User: The target is a YlxR family protein from Pseudomonadota.

Target sequence: MTAIKHVPLRTCAGTGQKHPQSALLRFVNVQGVPTPEVMLGATRAPGRGVYVLPTPEALAAAVKRKAFANRIKTNRPPVGWDEILPFLKNR

Starting minibinder: NPENLSEEDEELLNMSEEEFERVMKIKLEFYVLIMMFRNGITDPEIRERMKDELLEENLKRWRKLKAKR

The predicted pose of the binder on its target:
């Protein structure tokens, strides 16, 4: 019998695929702006979060799907949106 | 008796130090990319330094919390 780790899986809001929580960034509403949490052991912001793979493509897909508007009730773009736009322009 | 550790924190603490460092480097690279615009900082050297500082802080936290377990 092989023991499989008891790791909670979360759906990436961009890709729709499931991953361990540790592989994803949790975005929370900070004054209306979706903002990632990253520090081990820090107090998690209360309430709902949006989990996204740490890639420009996954974040952009989450924005396209209105994941932040639907889940954490903000129409504002996530932190760093303007910085990821160049990664989305395939040439 | 860890203080208010999340399930994600527990998963990270169950990794080896090397695996934790690898996972955190990936997350912090993206985190710094999206957070640096807030201060108007686009210099790659400053981004790398910030990534290194955040990684070192997370490794210190990992070692401290791991020792309590």
């Amino acid at each position: 019998m092989t023991a499989i780790k008891h790791v909670p899986l979360r759906t990436c809001a961009g890709t729709g695929q499931k991953h361990p929580q540790s592989a994803l960034l949790r975005f929370v509403n900070v004054q209306g702006v979706p903002t990632p949490e990253v520090m081990l052991g820090a107090t998690r912001a209360p309430g709902r979060g949006v989990y996204v793979l740490p890639t420009p493509e996954a974040l952009a897909a989450a924005v396209k799907r209105k994941a932040f508007a639907n889940r954490i009730k903000t129409n504002r773009p996530p932190v760093g949106w303007d910085e990821i736009l160049p990664f989305l322009k395939n040439r | 008796n860890p203080e208010n550790l999340s399930e994600e924190d527990e998963e990270l603490l169950n990794m080896s130090e090397e695996e934790f460092e690898r996972v955190m480097k990936i997350k912090l690279e993206f985190y710094v990319l999206i957070m640096m615009f807030r201060n108007g900082i686009t210099d790659p050297e400053i981004r790398e330094r910030m990534k290194d500082e955040l990684l070192e802080e997370n490794l210190k936290r990992w070692r401290k919390l791991k020792a309590k377990r």

All structures and binding outcomes here are predictions from a modeled interface, not measurements.

What do Ile26Ala, Leu33Val and Glu48Asp do to the binder?

Advisor: Predicted binding is improved, and this design becomes the current lead. On helix 2, Leu33 only grazes target Ile84, whereas Val33 rests against target Phe87 and Leu88. Ala26 settles against target Pro54, while position 48 has no lasting contact either way. Smaller side chains may let the helix sit closer, though no substitution is tested alone.

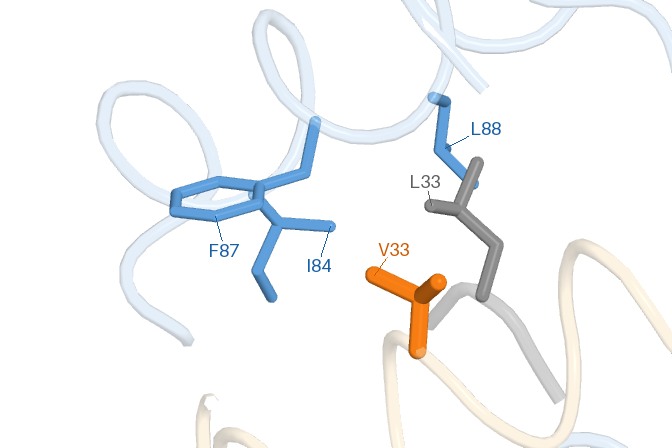
Leu33Val near target Ile84, Phe87 and Leu88, with the old side chain gray, the new one orange and target residues blue. Throughout, dashed lines are the polar contacts of just the one model drawn; the text goes by what most predictions agree on, which may be fewer bonds.

User: What about adding Glu7Asp, Arg47Ile and Arg69Gln?

Advisor: The combination is predicted to be beneficial, so all three carry forward into the current lead. On helix 3, Arg47 brushes target Arg91, another positive residue, while Ile47 lies against the ring of target Phe87. That hydrophobic contact plausibly helps, as may a new hydrogen bond from binder Glu11 to target Gln21. Positions 7 and 69 make little or no contact.

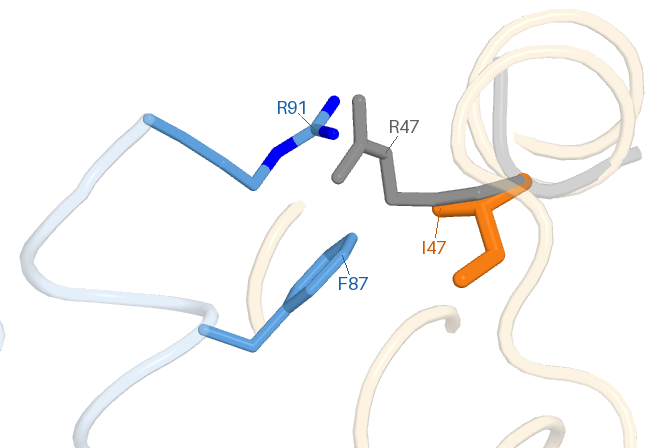
Arg47Ile beside target Phe87 and Arg91.

User: How do Asp48Val, Lys51Arg and Leu65Ala fare?

Advisor: Predicted binding is sharply reduced, with no reliable placement of the binder. In the current lead, Asp48 forms a salt bridge with target Arg91, Lys51 sits near that same positive charge, and Leu65 touches target Leu40. The substitutions remove the attraction, keep the likely repulsion and trim a hydrophobic contact.

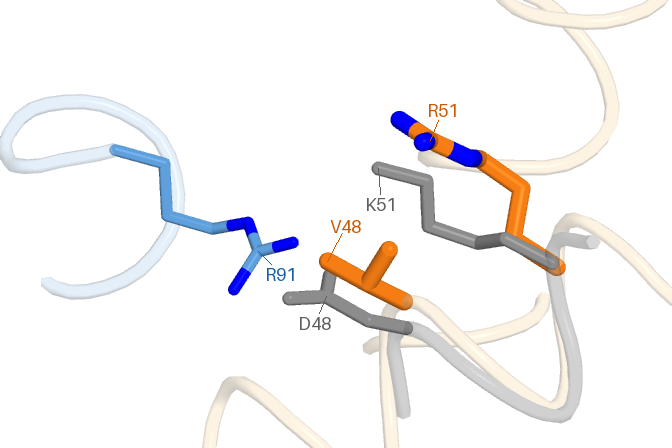
Asp48Val and Lys51Arg near target Arg91, with the variant overlaid on the current lead's pose.

User: And Pro44Leu, Asn58Phe and Trp62Arg?

Advisor: These are predicted to be strongly deleterious, and the binding mode becomes uncertain. In the current lead, Pro44 touches target Phe87, Asn58 hydrogen-bonds to the backbone of target Leu40, and Trp62 covers that leucine. Phenylalanine cannot supply the bond, and arginine probably makes a poor hydrophobic cover.

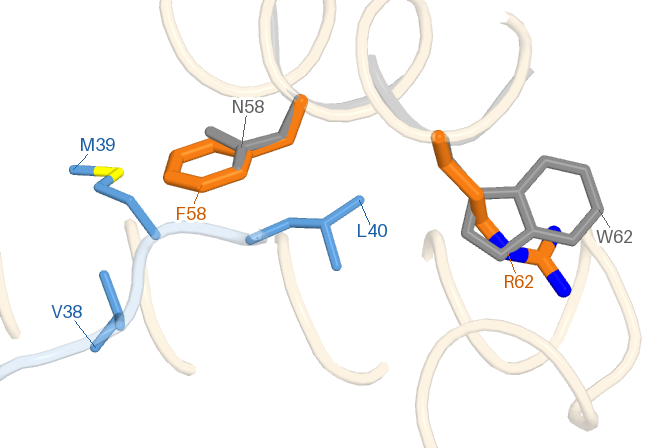
Asn58Phe and Trp62Arg near target Val38, Met39 and Leu40, superimposed on the current lead's pose.

User: What happens with Glu8Lys, Lys27Ser and Tyr31His?

Advisor: Predicted binding falls steeply, leaving no trustworthy complex. Lysine reverses the charge that pairs Glu8 with target Arg44. Serine is probably too short to replace Lys27's hydrogen bonds to the backbone of target Ser22 and Leu24. Histidine offers less surface than Tyr31 to target Pro36, Val38 and Met39.

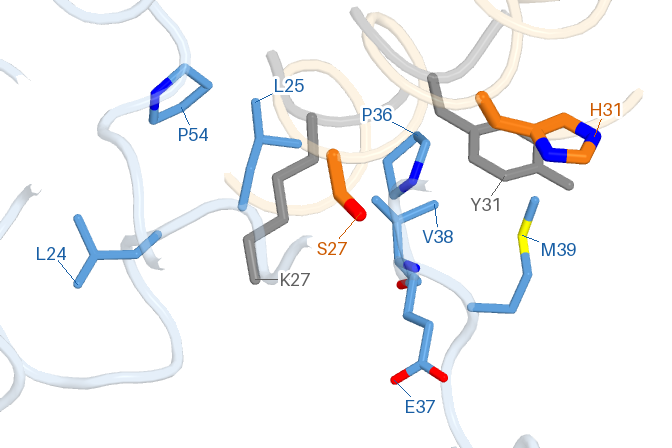
Lys27Ser and Tyr31His near target Leu24, Leu25 and Pro36 through Met39, overlaid on the current lead's pose.

User: How about Met24Asn, Ile34Leu and Leu54Phe?

Advisor: The predicted effect is highly deleterious, and the binder finds no dependable position. In the current lead, Ile34 nestles among target Phe27, Pro36, Trp81 and Ile84, Leu54 meets target Met39, and Met24 skims target Val38 and Leu40. Leucine branches differently from isoleucine and might fit poorly, but either accompanying substitution could be responsible.

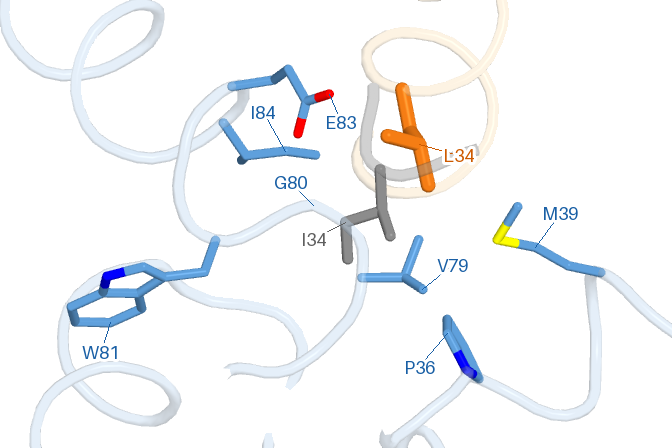
Ile34Leu among target residues including Pro36, Trp81 and Ile84.

User: What comes of Pro2Met, Lys27Arg and Phe37Glu?

Advisor: Predicted binding is greatly reduced, and the binder shifts. Phe37 lies against target Val79, Glu83, Ile84 and Phe87, whereas its replacement only grazes Glu83, probably a poor neighbor for another acid. Arg27 keeps the backbone bond to target Leu24 but trades Ser22 for Gln21. Met2 makes no lasting contact, and binder Asp9 loses target Leu40 and Gly41.

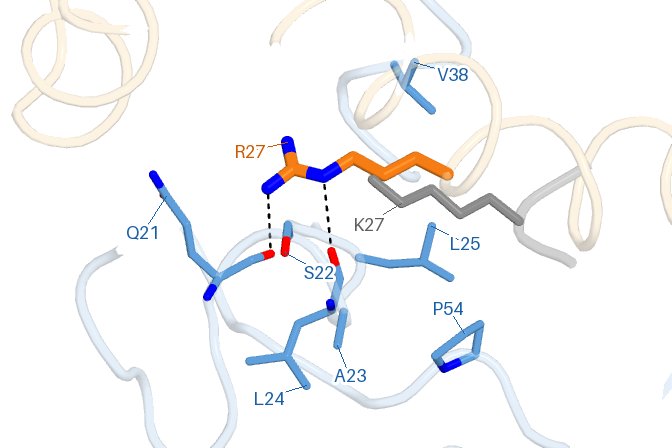
Lys27Arg beside target Gln21 through Leu25, Val38 and Pro54.

User: What do Glu8Leu, Ile47Gln and Asp48Pro give?

Advisor: They are predicted to be deleterious. Leu8 still touches target Gln21 and Ser22 but loses the salt bridge to Arg44, and Pro48 loses the one to target Arg91. Gln47 stays on target Phe87 and gains a hydrogen bond to Arg91, apparently too little compensation. Proline may also disturb helix 3.

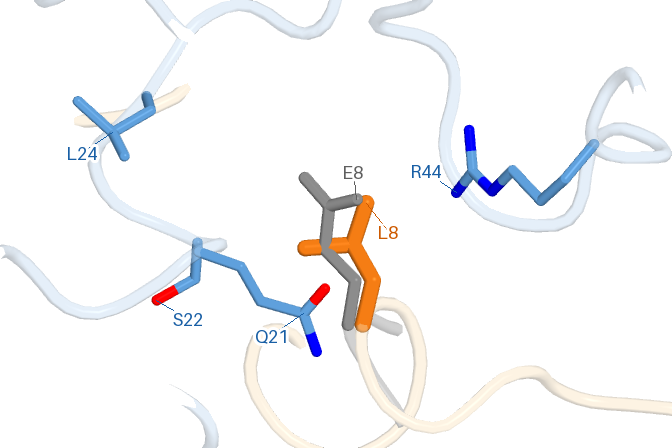
Glu8Leu near target Gln21, Ser22, Leu24 and Arg44.

User: And Phe37Leu, Lys51Leu and Arg61Lys?

Advisor: There is a large reduction in predicted binding, with a shifted pose. Of Phe37's target partners, Leu37 keeps only Phe87. Lys61 loses Arg61's contact and backbone hydrogen bond with target Leu40, despite keeping the charge. Leu51 removes a positive charge near target Arg91, but any relief seems outweighed.

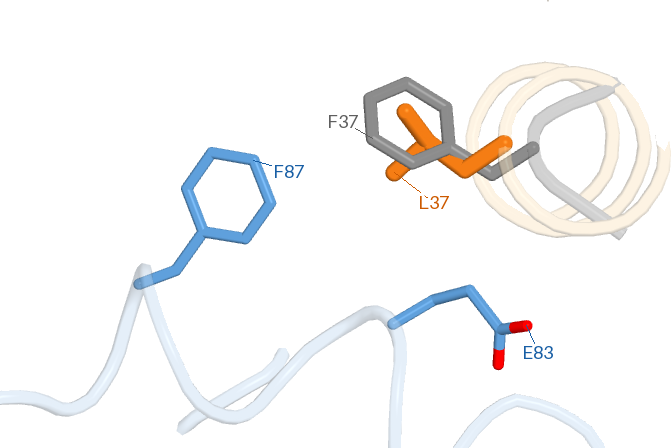
Phe37Leu near target Glu83 and Phe87, with the old binder overlaid on the new pose.

User: How does the design with Lys27Leu, Phe30Leu and Lys51Gln do?

Advisor: Predicted binding is much reduced, and no convincing arrangement emerges. Leu27 lacks the amino group that bonds to the target backbone. Leu30 may cover less of the patch that Phe30 fills, formed by target Leu25, Pro54, Thr55, Pro56, Leu59 and Leu88. Gln51 removes the charge near target Arg91 without rescuing the design.

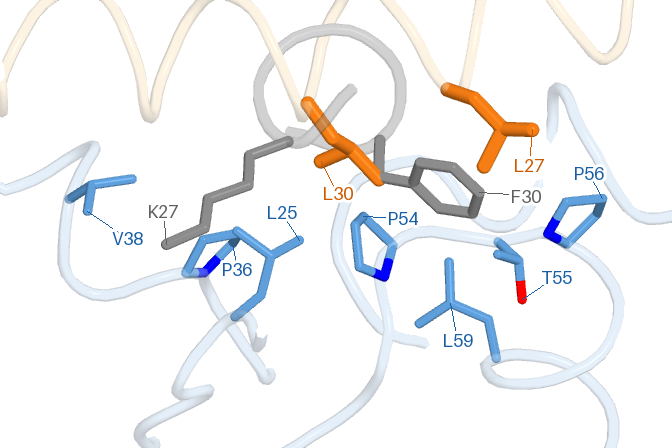
Phe30Leu and Lys27Leu near target Leu25, Val38, Pro54 through Pro56 and Leu59.

User: What about Asp7Glu, Phe37Ser and Arg38Leu?

Advisor: This set is predicted to be deleterious. Ser37 retains only target Val79 from the aromatic ring's broad footprint. Leu38 stays against target Val33 and adds Pro78, but gives up arginine's hydrogen bond to the backbone of target Pro34. Position 7 remains peripheral, so the other two are likelier causes.

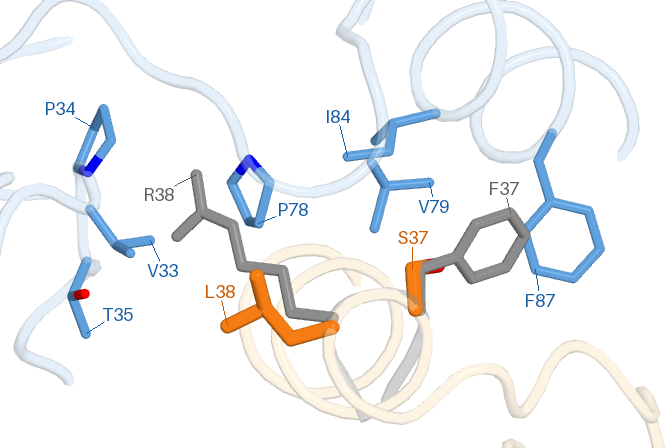
Arg38Leu and Phe37Ser near target Val33, Pro34, Pro78, Val79, Ile84 and Phe87.

User: What follows from Phe30Met, Asp48Glu and Lys51Leu?

Advisor: Predicted binding is essentially unchanged, and the current lead stays. Flexible, hydrophobic Met30 keeps all of phenylalanine's target partners except Pro56, and Glu48 preserves the salt bridge to target Arg91. Leu51 removes the like charge there with no net gain, though small effects could cancel.

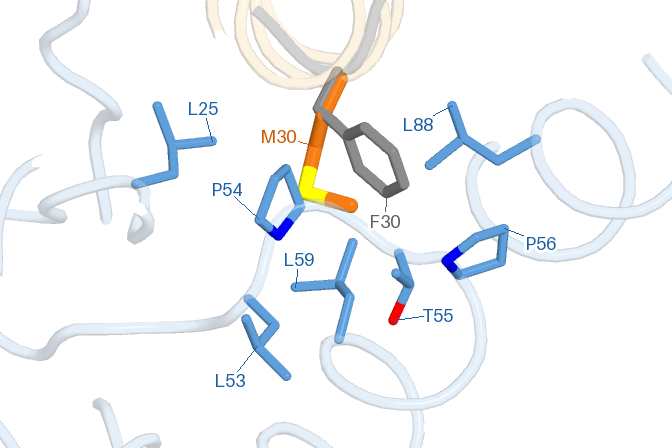
Phe30Met among target Leu25, Leu53 through Pro56, Leu59 and Leu88.

User: And Leu12Phe, Val33Lys and Arg61Glu?

Advisor: Together they are predicted to be severely deleterious, with the binder's position unresolved. Lys33 would bring charge to hydrophobic target Phe87 and Leu88. Glu61 cannot donate arginine's hydrogen bond to the backbone of target Leu40, and Phe12 may crowd the space Leu12 occupies beside target Ser22 and Leu40.

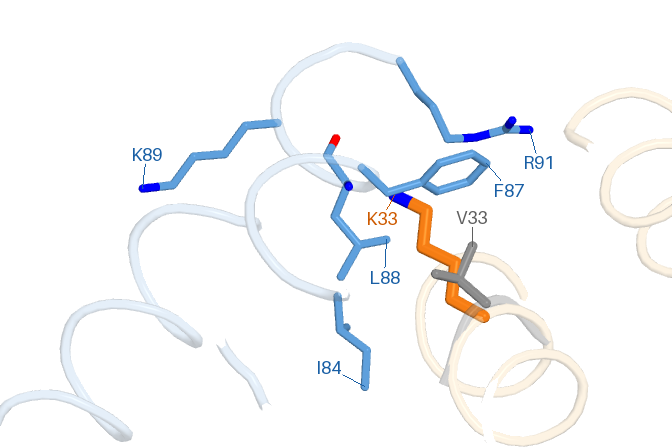
Val33Lys near target Ile84, Phe87, Leu88 and Arg91, superimposed on the current lead's pose.

User: How do Leu12Gln, Leu28Ile and Glu29Ile turn out?

Advisor: Predicted binding drops substantially, and the modeled complex is unreliable. Gln12 puts a polar group where leucine meets target Leu40, and Ile29 cannot keep Glu29's salt bridge to target Arg91. Ile28 reshapes the side chain touching target Met39. Their separate costs are unknown.

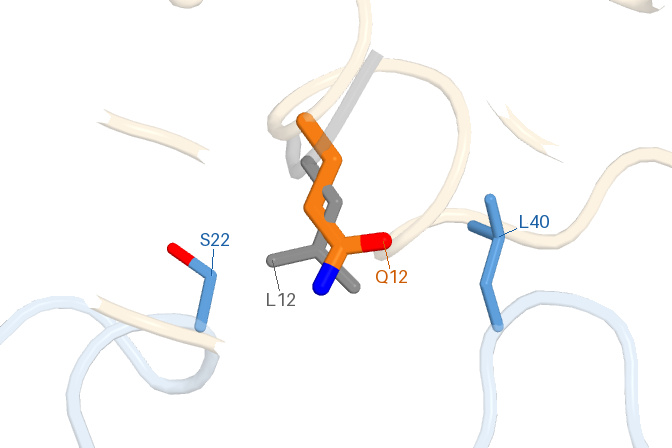
Leu12Gln beside target Ser22 and Leu40, overlaid on the current lead's pose.

User: What is the effect of Pro2Glu, Glu11Gln and Lys27Leu?

Advisor: Predicted binding is heavily reduced, without a well-defined pose. Pro2 only skims target Gly41, but Glu11 hydrogen-bonds to target Gln21 and Ser22, and neutral glutamine may do that less well. Leucine again removes Lys27's ability to bond to the target backbone, a plausible shared cause with the earlier Lys27Leu design.

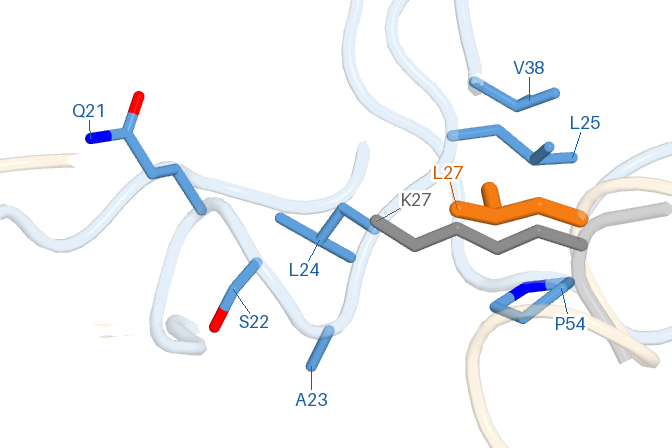
Lys27Leu near target Gln21 through Leu25, laid over the current lead's pose.

User: What about Glu8Thr, Leu12Ser and Trp62Gln?

Advisor: A strongly deleterious effect is predicted, and the binder cannot be placed with certainty. Thr8 lacks the charge to pair with target Arg44. Leu12 and Trp62 contact target Leu40 from different helices, so making both smaller and polar probably leaves that leucine exposed.

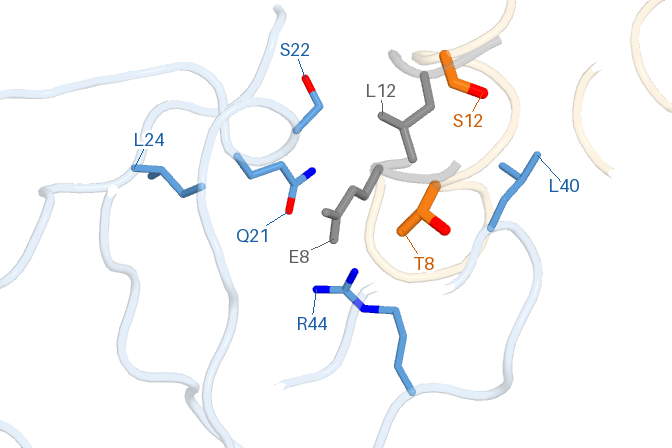
Glu8Thr and Leu12Ser near target Gln21, Ser22, Leu40 and Arg44, superimposed on the current lead's pose.

User: And Asp9Ile, Lys27Glu and Leu54Asp?

Advisor: Predicted binding is far lower, with no credible docking arrangement. Ile9 cannot keep Asp9's hydrogen bond to the backbone of target Gly41. Glu27 would present negative charge to the target carbonyls that presumably accept lysine's hydrogen bonds, and Asp54 would put a charge against hydrophobic target Met39.

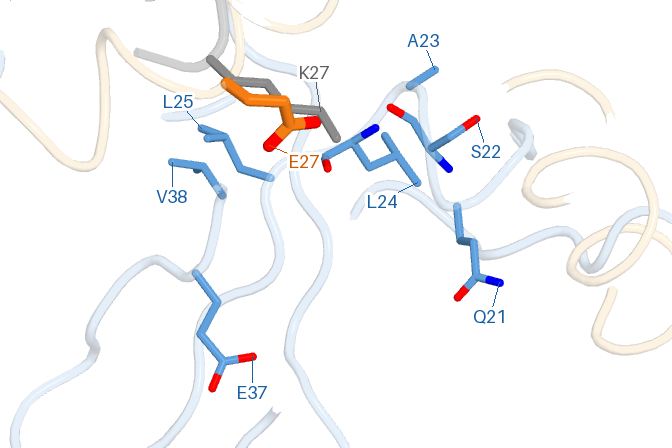
Lys27Glu near target Gln21 through Leu25, Glu37 and Val38, overlaid on the current lead's pose.

User: How do Pro44Gly, Asn58Arg and Trp62Phe compare?

Advisor: They are predicted to be very deleterious, leaving the pose in doubt. Gly44 gives up the ring touching target Phe87. Arg58 may be too long to reproduce asparagine's backbone bond to target Leu40, and Phe62 offers that leucine a smaller surface. The earlier design altering these same positions also fares poorly, but neither isolates a cause.

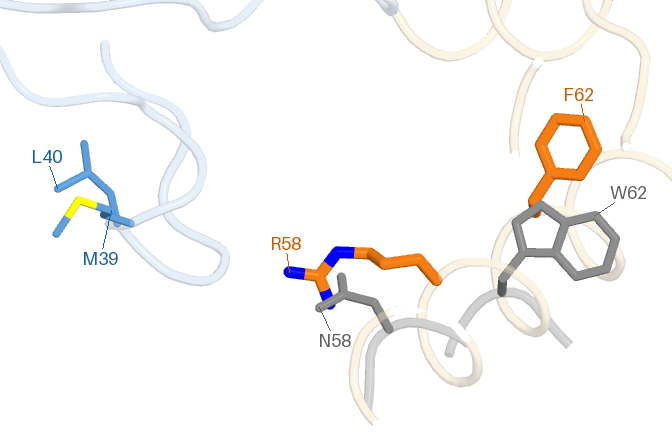
Asn58Arg and Trp62Phe beside target Met39 and Leu40.

User: What do Ser6Asp, Glu11Lys and Ile47Leu do?

Advisor: Predicted binding is markedly reduced. Asp6 gains salt bridges to target Arg26 and Arg44, but binder Glu8 loses its own to Arg44. Lys11 touches target Val7 and Pro8 while losing glutamate's hydrogen bonds to Gln21 and Ser22, and Leu47 loses target Phe87. These losses appear to outweigh the new charge pairs.

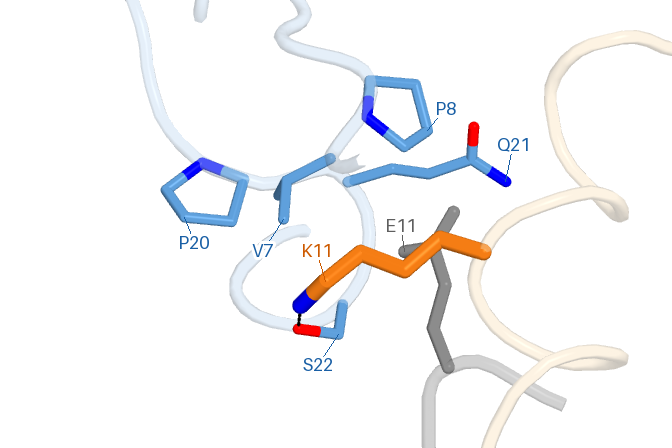
Glu11Lys near target Val7, Pro8, Pro20, Gln21 and Ser22.

User: Which design is best overall, and what does this target want?

Advisor: The best is the current lead, carrying Ile26Ala, Leu33Val, Glu48Asp, Glu7Asp, Arg47Ile and Arg69Gln. Its predicted binding is much improved over the start, and its interface is modeled with confidence.

Final sequence: NPENLSDEDEELLNMSEEEFERVMKAKLEFYVVIMMFRNGITDPEIIDRMKDELLEENLKRWRKLKAKQ

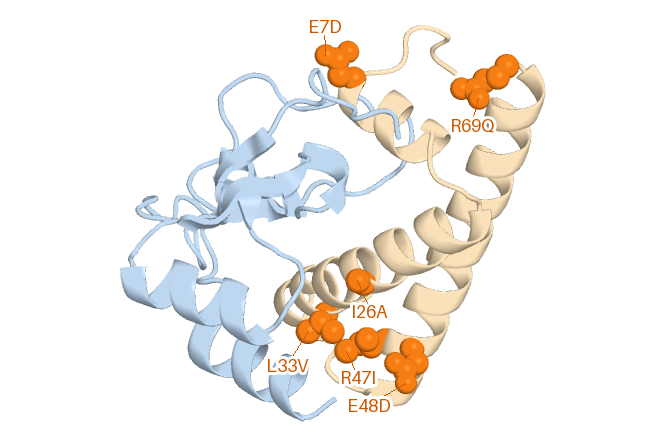
The final complex, with the target pale blue, the binder pale orange and side chains that differ from the start as orange spheres.

Because substitutions come in groups, preferences at single positions are inferences. The predictions favor a closely fitted hydrophobic face on binder helix 2: small Ala26, compact Val33, Tyr31, Ile34, aromatic Phe37, and phenylalanine or methionine at position 30. Ile47 extends this face over target Phe87, while binder Leu12, Phe20, Trp62 and Leu65 surround target Leu40.

They also favor specific polar partners. Binder Asp9, Lys27, Arg38, Asn58 and Arg61 bond to the target backbone, and Glu11 to target Gln21 and Ser22. Acids at binder position 8 and at 29 and 48 pair with target Arg44 and Arg91, respectively.

The predictions argue against putting charged or polar groups on the hydrophobic patches, shrinking Phe37, removing those salt bridges or replacing Lys27. Even similar side chains deserve caution where an exact reach or shape makes the contact.